# Varying an antibody Fv against a YopX domain protein

The binder covered a mixed surface on a YopX protein domain-containing protein from the Parcubacteria group: two strands bearing aromatic side chains, the glycine- and arginine-containing loop between them, and nearby helices with aliphatic and acidic residues.

Target sequence: MKTIRTKSTKKGRDVSIVGEPINFRGIIYAPVNEQGVIFLFSKVHDDLGIKIEGIQQAYPDARGRRFNGRGWVEERIEFEYKASDFQTHGHDIEKCDIIVCWINDWQDCPIEVIELKNIIKEISK

Starting Fv: VH: EVQLVESGGGLVQPGGSLRLSCAASGFTFSIYYMTWVRQAPGKGLEWVSVINPGGNTYYADSVKGRFTISRHNSKNTLFLQMNSLRAEDTAVYYCARLHFKGYFDVWGQGTTVTVSS VL: DIQMTQSPSSLSASVGDRVTITCRASQSIDDFLNWYQQKPGKAPKLLIFAASSLDTGAPSRFSGSGSGTDFTLTISSLQPEDFATYYCQQNSRNTPITFGQGTKLEIK

Modelled complex:
Amino acid sequence: MKTIRTKSTKKGRDVSIVGEPINFRGIIYAPVNEQGVIFLFSKVHDDLGIKIEGIQQAYPDARGRRFNGRGWVEERIEFEYKASDFQTHGHDIEKCDIIVCWINDWQDCPIEVIELKNIIKEISK
Amino acid sequence: EVQLVESGGGLVQPGGSLRLSCAASGFTFSIYYMTWVRQAPGKGLEWVSVINPGGNTYYADSVKGRFTISRHNSKNTLFLQMNSLRAEDTAVYYCARLHFKGYFDVWGQGTTVTVSS
Amino acid sequence: DIQMTQSPSSLSASVGDRVTITCRASQSIDDFLNWYQQKPGKAPKLLIFAASSLDTGAPSRFSGSGSGTDFTLTISSLQPEDFATYYCQQNSRNTPITFGQGTKLEIK
Repeated sequence: MKTIRTKSTKKGRDVSIVGEPINFRGIIYAPVNEQGVIFLFSKVHDDLGIKIEGIQQAYPDARGRRFNGRGWVEERIEFEYKASDFQTHGHDIEKCDIIVCWINDWQDCPIEVIELKNIIKEISK
Repeated sequence: EVQLVESGGGLVQPGGSLRLSCAASGFTFSIYYMTWVRQAPGKGLEWVSVINPGGNTYYADSVKGRFTISRHNSKNTLFLQMNSLRAEDTAVYYCARLHFKGYFDVWGQGTTVTVSS
Repeated sequence: DIQMTQSPSSLSASVGDRVTITCRASQSIDDFLNWYQQKPGKAPKLLIFAASSLDTGAPSRFSGSGSGTDFTLTISSLQPEDFATYYCQQNSRNTPITFGQGTKLEIK
């Protein structure tokens, strides 16, 4: 995980912990948590051919429709900072179709993983 | 700079087998759907098969059970194993990248398969 | 499966003509319709995606319209390099990808 400390010009704020610079669609720094991943995903889901039907706090985090290589199908989506956090949180692999993360650190993941780090690099070409 | 280059086509007898390869360069191969599309002489385009980044596959009914699509993400290579070939499989076979929104945005030049006695 | 029917199957036209090619789907495909150009001996090339969005590599004289079942590709002023075969393709819902049979555009 690469993080950077930034300084505020506002009174009473000194340091903010952020990710590496990405300068992507109004997002200056990379996500450092799940909420950052969700926000970044909101900027790219259309490019990925994912139509969102709903976002919720309960597992799985979202439902949507995705082109699966043949047609548009319902998908259950979980957001994580690192793919392996899915295991740490004890989520049931049978109830999720896609993990969306900043860093995919799960080599033999049985669920499809979308790593946003690679996605924004490809889209920005 | 984005390129797809097919190879492995040739003349084969009915009932024979052939393995096509597609070398990809200039893009992050591992995150894209990859496909095979074929075109019989003087005919239109026919979708054959698709493989997603995680290895899930779909096939046209005309090839199901006989053809197998696969990929090696670390080698940027797509494959089509064709078994039990028939005369109607004679075609130019194109490797194509499938954009996330379901259109074929990058095509190779094609490799010719001829199934004849 | 969703069948895609193109009209006409072939067309003769002169440089400078306005040309219209149609594609009809056997059931609604919303705007999940793409258009490709193919010249003899060459791979197809994307022109239009999502019914009406022009690919960055396609000339501005190409435009697409339609939704549901009826779609149109228009070339506003035909150029010598536009003589080719044109295919529509659907990527709708949980069905196999299908192409139209093609429309061959020939010089008059």

Nothing was measured; all structures and binding outcomes were computed. Residues marked heavy or light belong to the binder, and all others to the target. Numbering runs sequentially along each chain, without an antibody scheme. Each variant was built from, and compared with, the best design so far, called the incumbent.

## 1. Heavy Y32→L

With heavy Y32→L, affinity was predicted to decrease. The CDR-H1 tyrosine had rested against target E122 and hydrogen-bonded to it. The variant could not be placed reliably on the target, plausibly because leucine has no donor to offer a carboxylate. The starting design remained the incumbent.

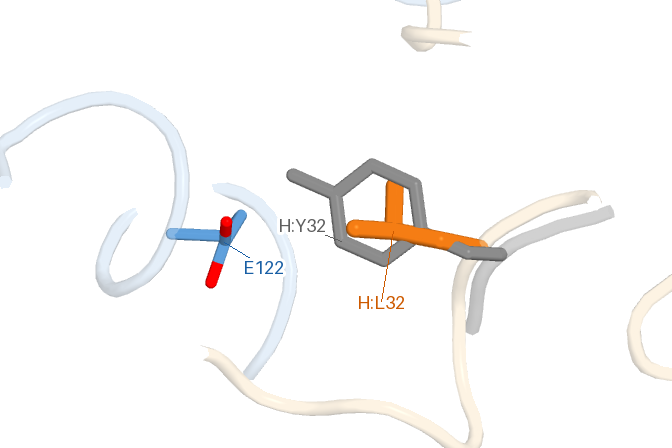
Heavy Y32→L beside target E122, with the old side chain gray, the new one orange and target residues blue. The close-ups each come from a single predicted structure, whose polar contacts are dashed; the text goes by what most predictions agree on, which may be fewer bonds.

## 2. Heavy K101→M

Heavy K101→M: a worse predicted binder. This CDR-H3 lysine had only grazed target D46, D47, G49 and W72, and methionine yielded no dependable model of the complex. A positive charge near aspartates may help even without a direct salt bridge. Lysine was kept.

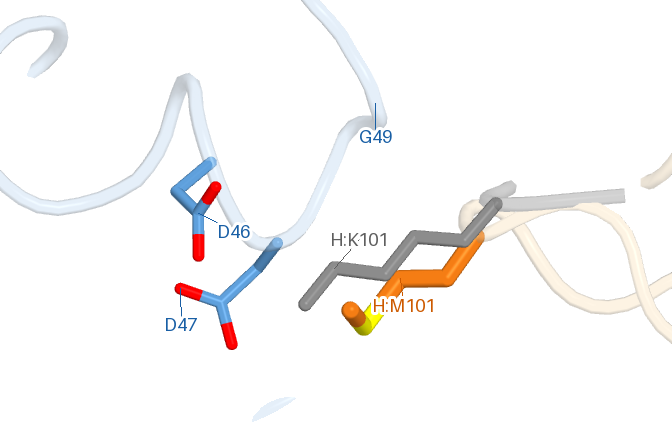
Heavy K101→M, superimposed on the earlier pose, near target D46, D47 and G49.

## 3. Heavy L98→F

The computed outcome for heavy L98→F, against the incumbent, was a wash. The CDR-H3 leucine had lain against target F67 and G69, whereas phenylalanine found no lasting partner. The contacts did not explain why that loss cost nothing apparent. Leucine stayed.

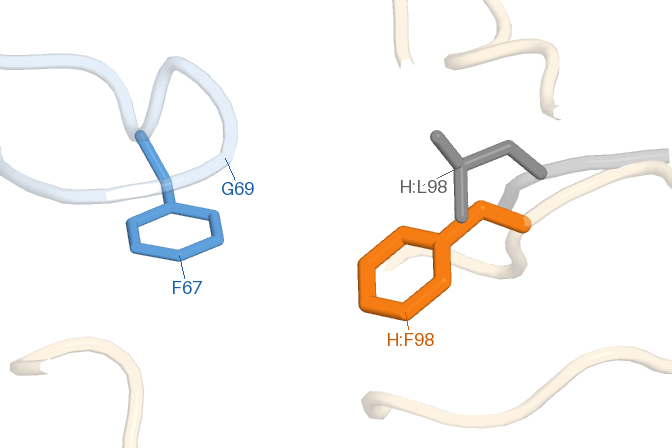
Heavy L98→F with target F67 and G69.

## 4. Heavy Y58→D

Modelled binding after heavy Y58→D was far better than the incumbent's. In CDR-H2, tyrosine had simply leaned on target R70; aspartate preserved that contact and added a salt bridge. Pairing opposite charges probably supplied the gain, outweighing the loss of the hydrogen bond from light N94 to the same arginine. This variant became the incumbent.

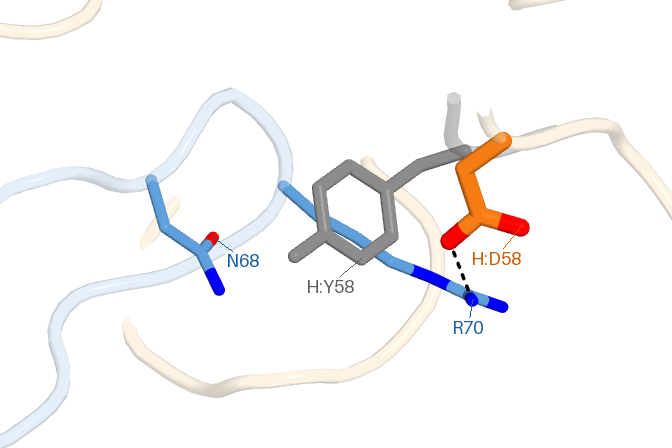
Heavy Y58→D with target N68 and R70.

## 5. Light F32→H

Predicted binding strength for light F32→H was higher than for the incumbent. Like phenylalanine, histidine in CDR-L1 sat against target W72, but its polar ring also formed a hydrogen bond there. Light S92 gained a backbone-to-backbone hydrogen bond with W72, while light I97 lost contact with target F67. The added polar bonding around the tryptophan seemed the likely benefit, and the substitution was carried forward.

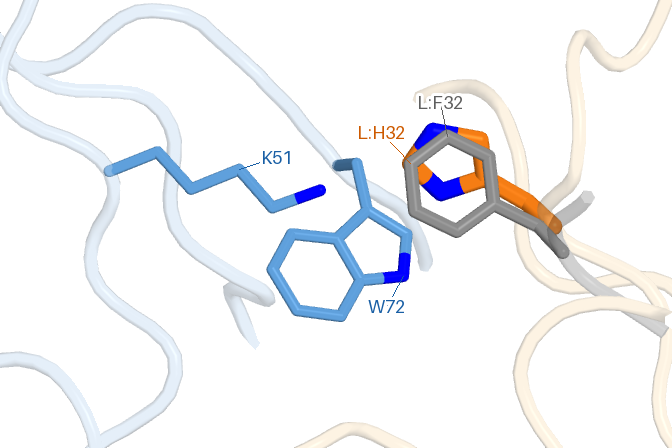
Light F32→H with target K51 and W72.

## 6. Heavy L98→F

When heavy L98→F was repeated on the updated incumbent, affinity was predicted to fall sharply. Phenylalanine again failed to replace leucine's contacts with target F67 and G69, and this time the binder shifted. Heavy Y33 left target R66, N68 and G69 for F67, and the backbone of heavy G54 bonded to target E112.

The same substitution had been neutral before heavy D58 and light H32 were introduced, suggesting that the revised interface had less freedom to accommodate a bulky ring. It was discarded.

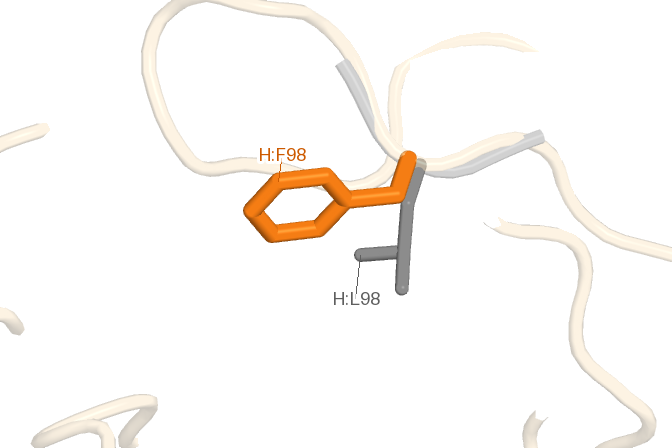
Heavy L98→F, with the old binder superimposed on the new pose and no target residue near enough to draw.

## 7. Heavy G102→M + light H32→W + light R93→H

Heavy G102→M + light H32→W + light R93→H: a far worse binder in the prediction. Previously, heavy G102 had skimmed target F67, light H32 had bonded to W72, and light R93 had paired its backbone with that of G71. No trustworthy arrangement emerged for the variant. Crowding by methionine or tryptophan was plausible, but no single substitution could be blamed. The incumbent stood.

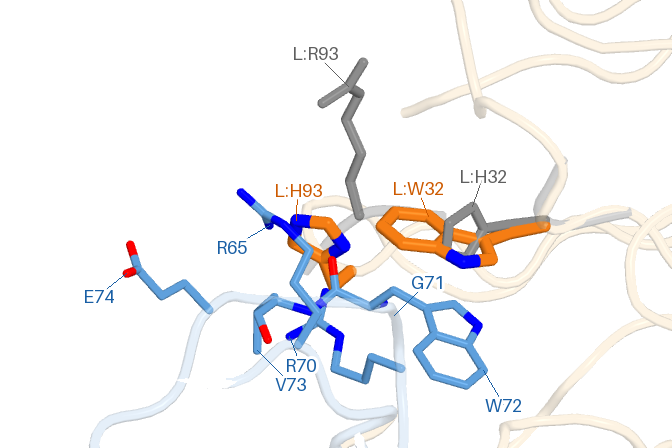
Light R93→H and light H32→W, superimposed on the earlier pose, near target R65, R70, G71, W72, V73 and E74.

## 8. Heavy F27→Q

Relative to the incumbent, the predicted result of heavy F27→Q was a draw. Both side chains in this CDR-H1 position made only glancing contact with target E122 and K125, so exchanging a ring for an amide apparently mattered little. Phenylalanine was retained.

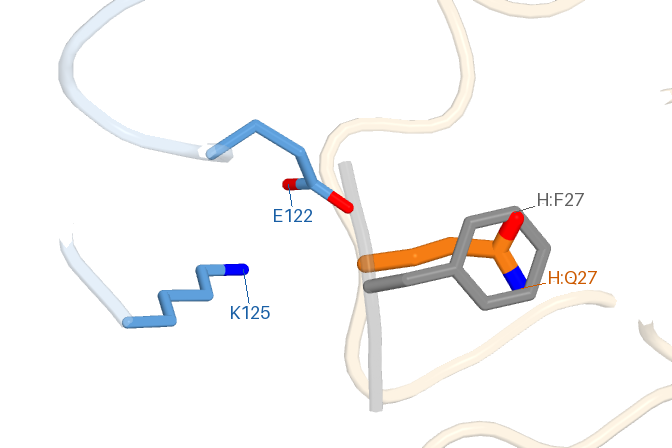
Heavy F27→Q with target E122 and K125.

## 9. Heavy T28→A + heavy I31→S + heavy L98→Y

Computed binding after heavy T28→A + heavy I31→S + heavy L98→Y was far worse than the incumbent's. Alanine lost threonine's hydrogen bonds to target E122. Isoleucine had fitted against N118 and E122, whereas serine merely brushed E112 and V113. Tyrosine kept none of leucine's hold on F67 and G69.

The binder shifted, and heavy Y32 also parted from E122. Trimming CDR-H1, placing another ring at heavy 98, or both could have been responsible. None of the substitutions was kept.

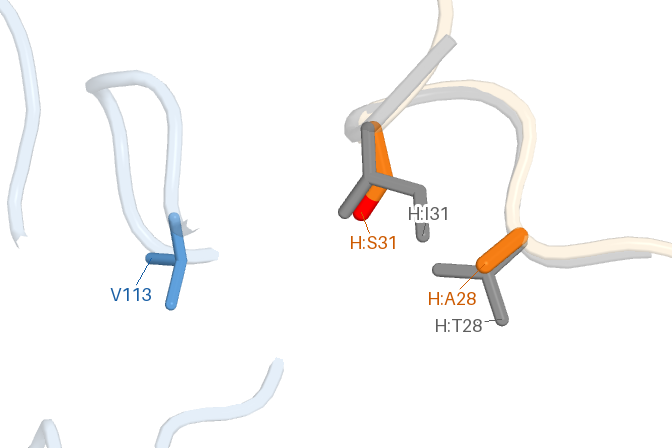
Heavy I31→S and heavy T28→A near target V113, with the old binder superimposed on the new pose.

## 10. Light T95→I

Predicted binding strength for light T95→I was level with the incumbent's. Threonine and isoleucine alike sat at the fringe of target R70, although light I97 lost its contact with that arginine. The more hydrophobic CDR-L3 side chain apparently found nothing to bury against and was not adopted.

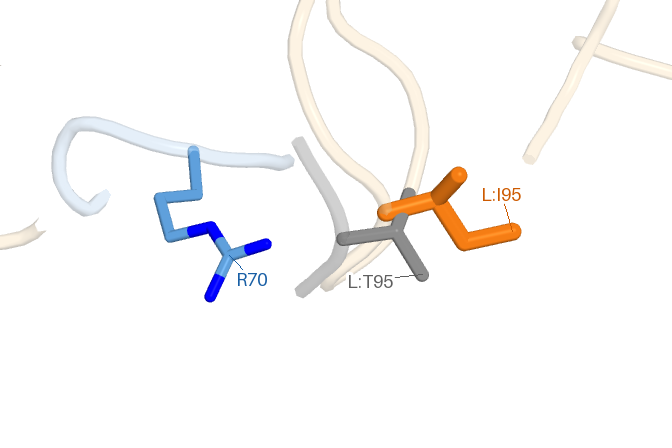
Light T95→I with target R70.

## 11. Heavy V50→N + heavy P53→T + heavy G54→A

With heavy V50→N + heavy P53→T + heavy G54→A, affinity was expected to increase. These CDR-H2 positions had previously made little or no contact. Asparagine now hydrogen-bonded to the backbone of target G69, threonine bonded to E112, and alanine nestled against I111 and E112. Heavy N52 also reached E112.

Around target R70, light P96 replaced light I97 as a contact, and heavy K64 brought a like charge close. Light N94 let go of target N68 and V73. New hydrogen bonds and closer packing probably outweighed these costs, though the credit could not be divided. All three substitutions entered the incumbent.

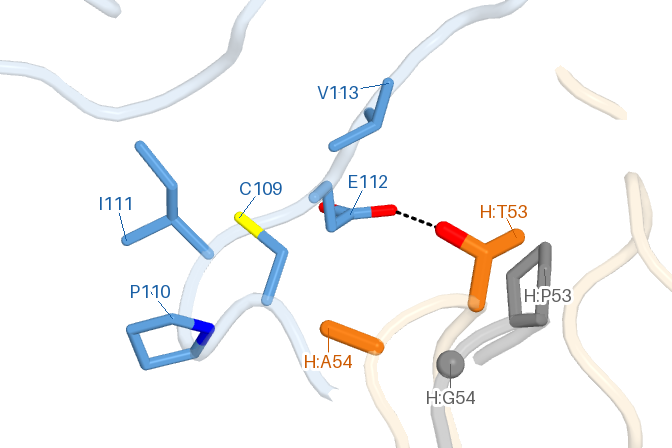
Heavy G54→A and heavy P53→T with target C109, P110, I111, E112 and V113.

## 12. Heavy T28→N + light H32→F + light I97→Y

Heavy T28→N + light H32→F + light I97→Y: essentially no change in predicted binding. Heavy N28 kept the backbone hydrogen bond to target E122 but lost the side-chain bond and the contact with N118. Light F32 lay against W72 much as histidine had, whose hydrogen bond was already absent in this incumbent.

Light Y97 turned marginal contacts into packing against F67 and G69, with a hydrogen bond to the G69 backbone. Gains and losses may have cancelled. The incumbent was unchanged.

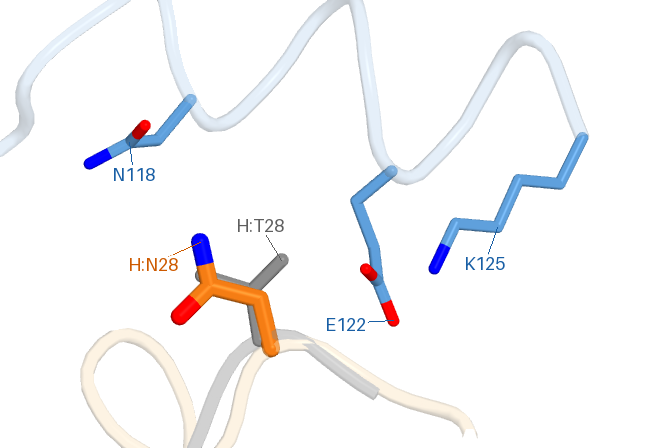
Heavy T28→N with target N118, E122 and K125.

## 13. Light P96→W

The modelled outcome for light P96→W was a tie with the incumbent. Proline had rested on target R70, while tryptophan made no persistent contact. Light H32 and light N91 gained hydrogen bonds to target W72, and heavy K64 no longer sat close to R70, perhaps compensating. Proline stayed.

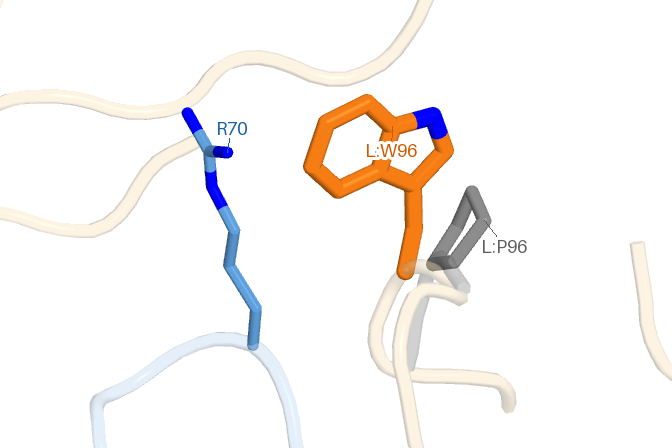
Light P96→W with target R70.

## 14. Heavy G102→D + light S92→F + light I97→Y

Predicted binding after heavy G102→D + light S92→F + light I97→Y fell far below the incumbent's. Light S92 had shared a backbone hydrogen bond with target W72, while heavy G102 and light I97 had lightly touched F67. The variant's placement was too uncertain to assign contacts.

Light Y97 had been tolerated in variant 12, albeit in different company. Suspicion therefore leaned toward the charge introduced near F67 or the bulk near W72, but neither was isolated. The variant was dropped.

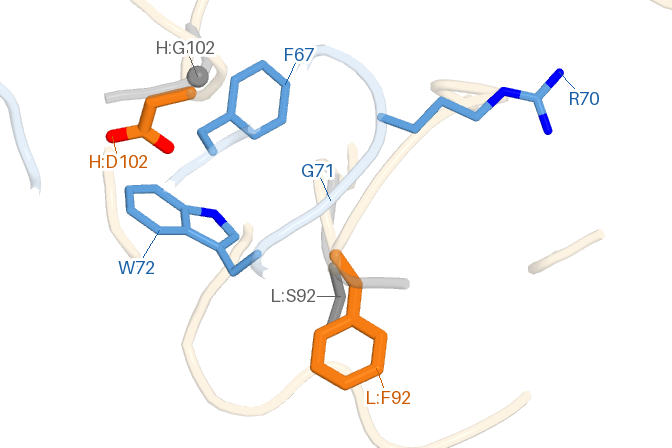
Light S92→F and heavy G102→D, superimposed on the earlier pose, near target F67, R70, G71 and W72.

## 15. Heavy F100→L

For heavy F100→L, the predicted consequence for complex formation was a large loss. Both CDR-H3 side chains contacted target L48, and the only other change was relief of the like-charge approach between heavy K64 and target R70. The contacts thus left the result unexplained; the broader ring may have filled the site or supported the loop better. Phenylalanine was kept.

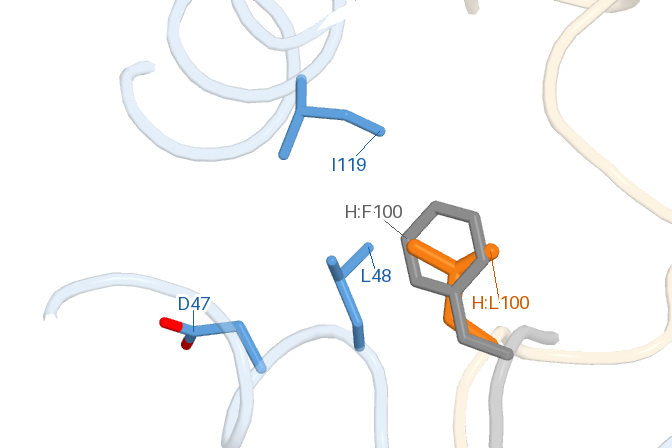
Heavy F100→L with target D47, L48 and I119.

## The resulting design

Variant 11 was the best overall, carrying heavy V50→N + heavy P53→T + heavy G54→A + heavy Y58→D + light F32→H. It was predicted to bind far better than the start, with a confidently modelled interface.

Final Fv: VH: EVQLVESGGGLVQPGGSLRLSCAASGFTFSIYYMTWVRQAPGKGLEWVSNINTAGNTDYADSVKGRFTISRHNSKNTLFLQMNSLRAEDTAVYYCARLHFKGYFDVWGQGTTVTVSS VL: DIQMTQSPSSLSASVGDRVTITCRASQSIDDHLNWYQQKPGKAPKLLIFAASSLDTGAPSRFSGSGSGTDFTLTISSLQPEDFATYYCQQNSRNTPITFGQGTKLEIK

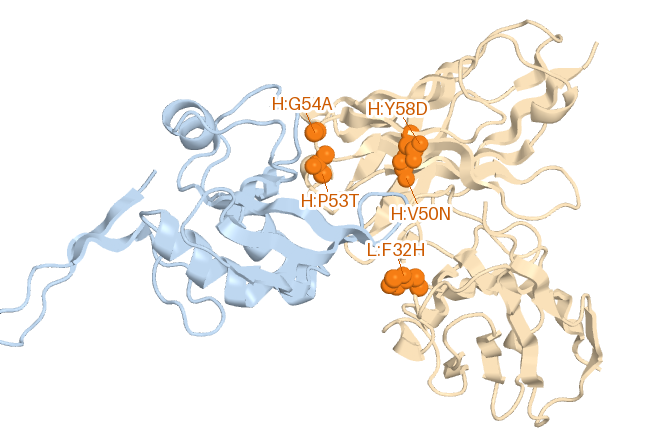
The whole final complex, with the target pale blue, the binder pale orange and side chains that differ from the start as orange spheres.

## What this target wants from a binder

The predictions favored, most clearly, aspartate at heavy 58 opposite target R70. They also favored, as a group, compact hydrogen-bonding side chains at heavy 50 and 53 facing G69 and E112, with alanine at heavy 54 against I111. Target W72 was suited by a modest ring at light 32, where histidine beat phenylalanine when compared alone.

Around target E122, the favored design retained hydrogen bonds from heavy T28 and Y32, packing from heavy I31 and a salt bridge from heavy R97. In CDR-H3, the models preferred phenylalanine at heavy 100 against target L48 and lysine at heavy 101 near the acidic helix, with leucine the safest choice at heavy 98 beside F67.

The predictions argued against aromatic rings at heavy 98 and against leucine in place of the rings at heavy 32 or 100. Replacing heavy G102 also looked risky, though it was only tried in combinations. Changes at the periphery, at heavy 27 and light 95 or 96, offered no expected gain.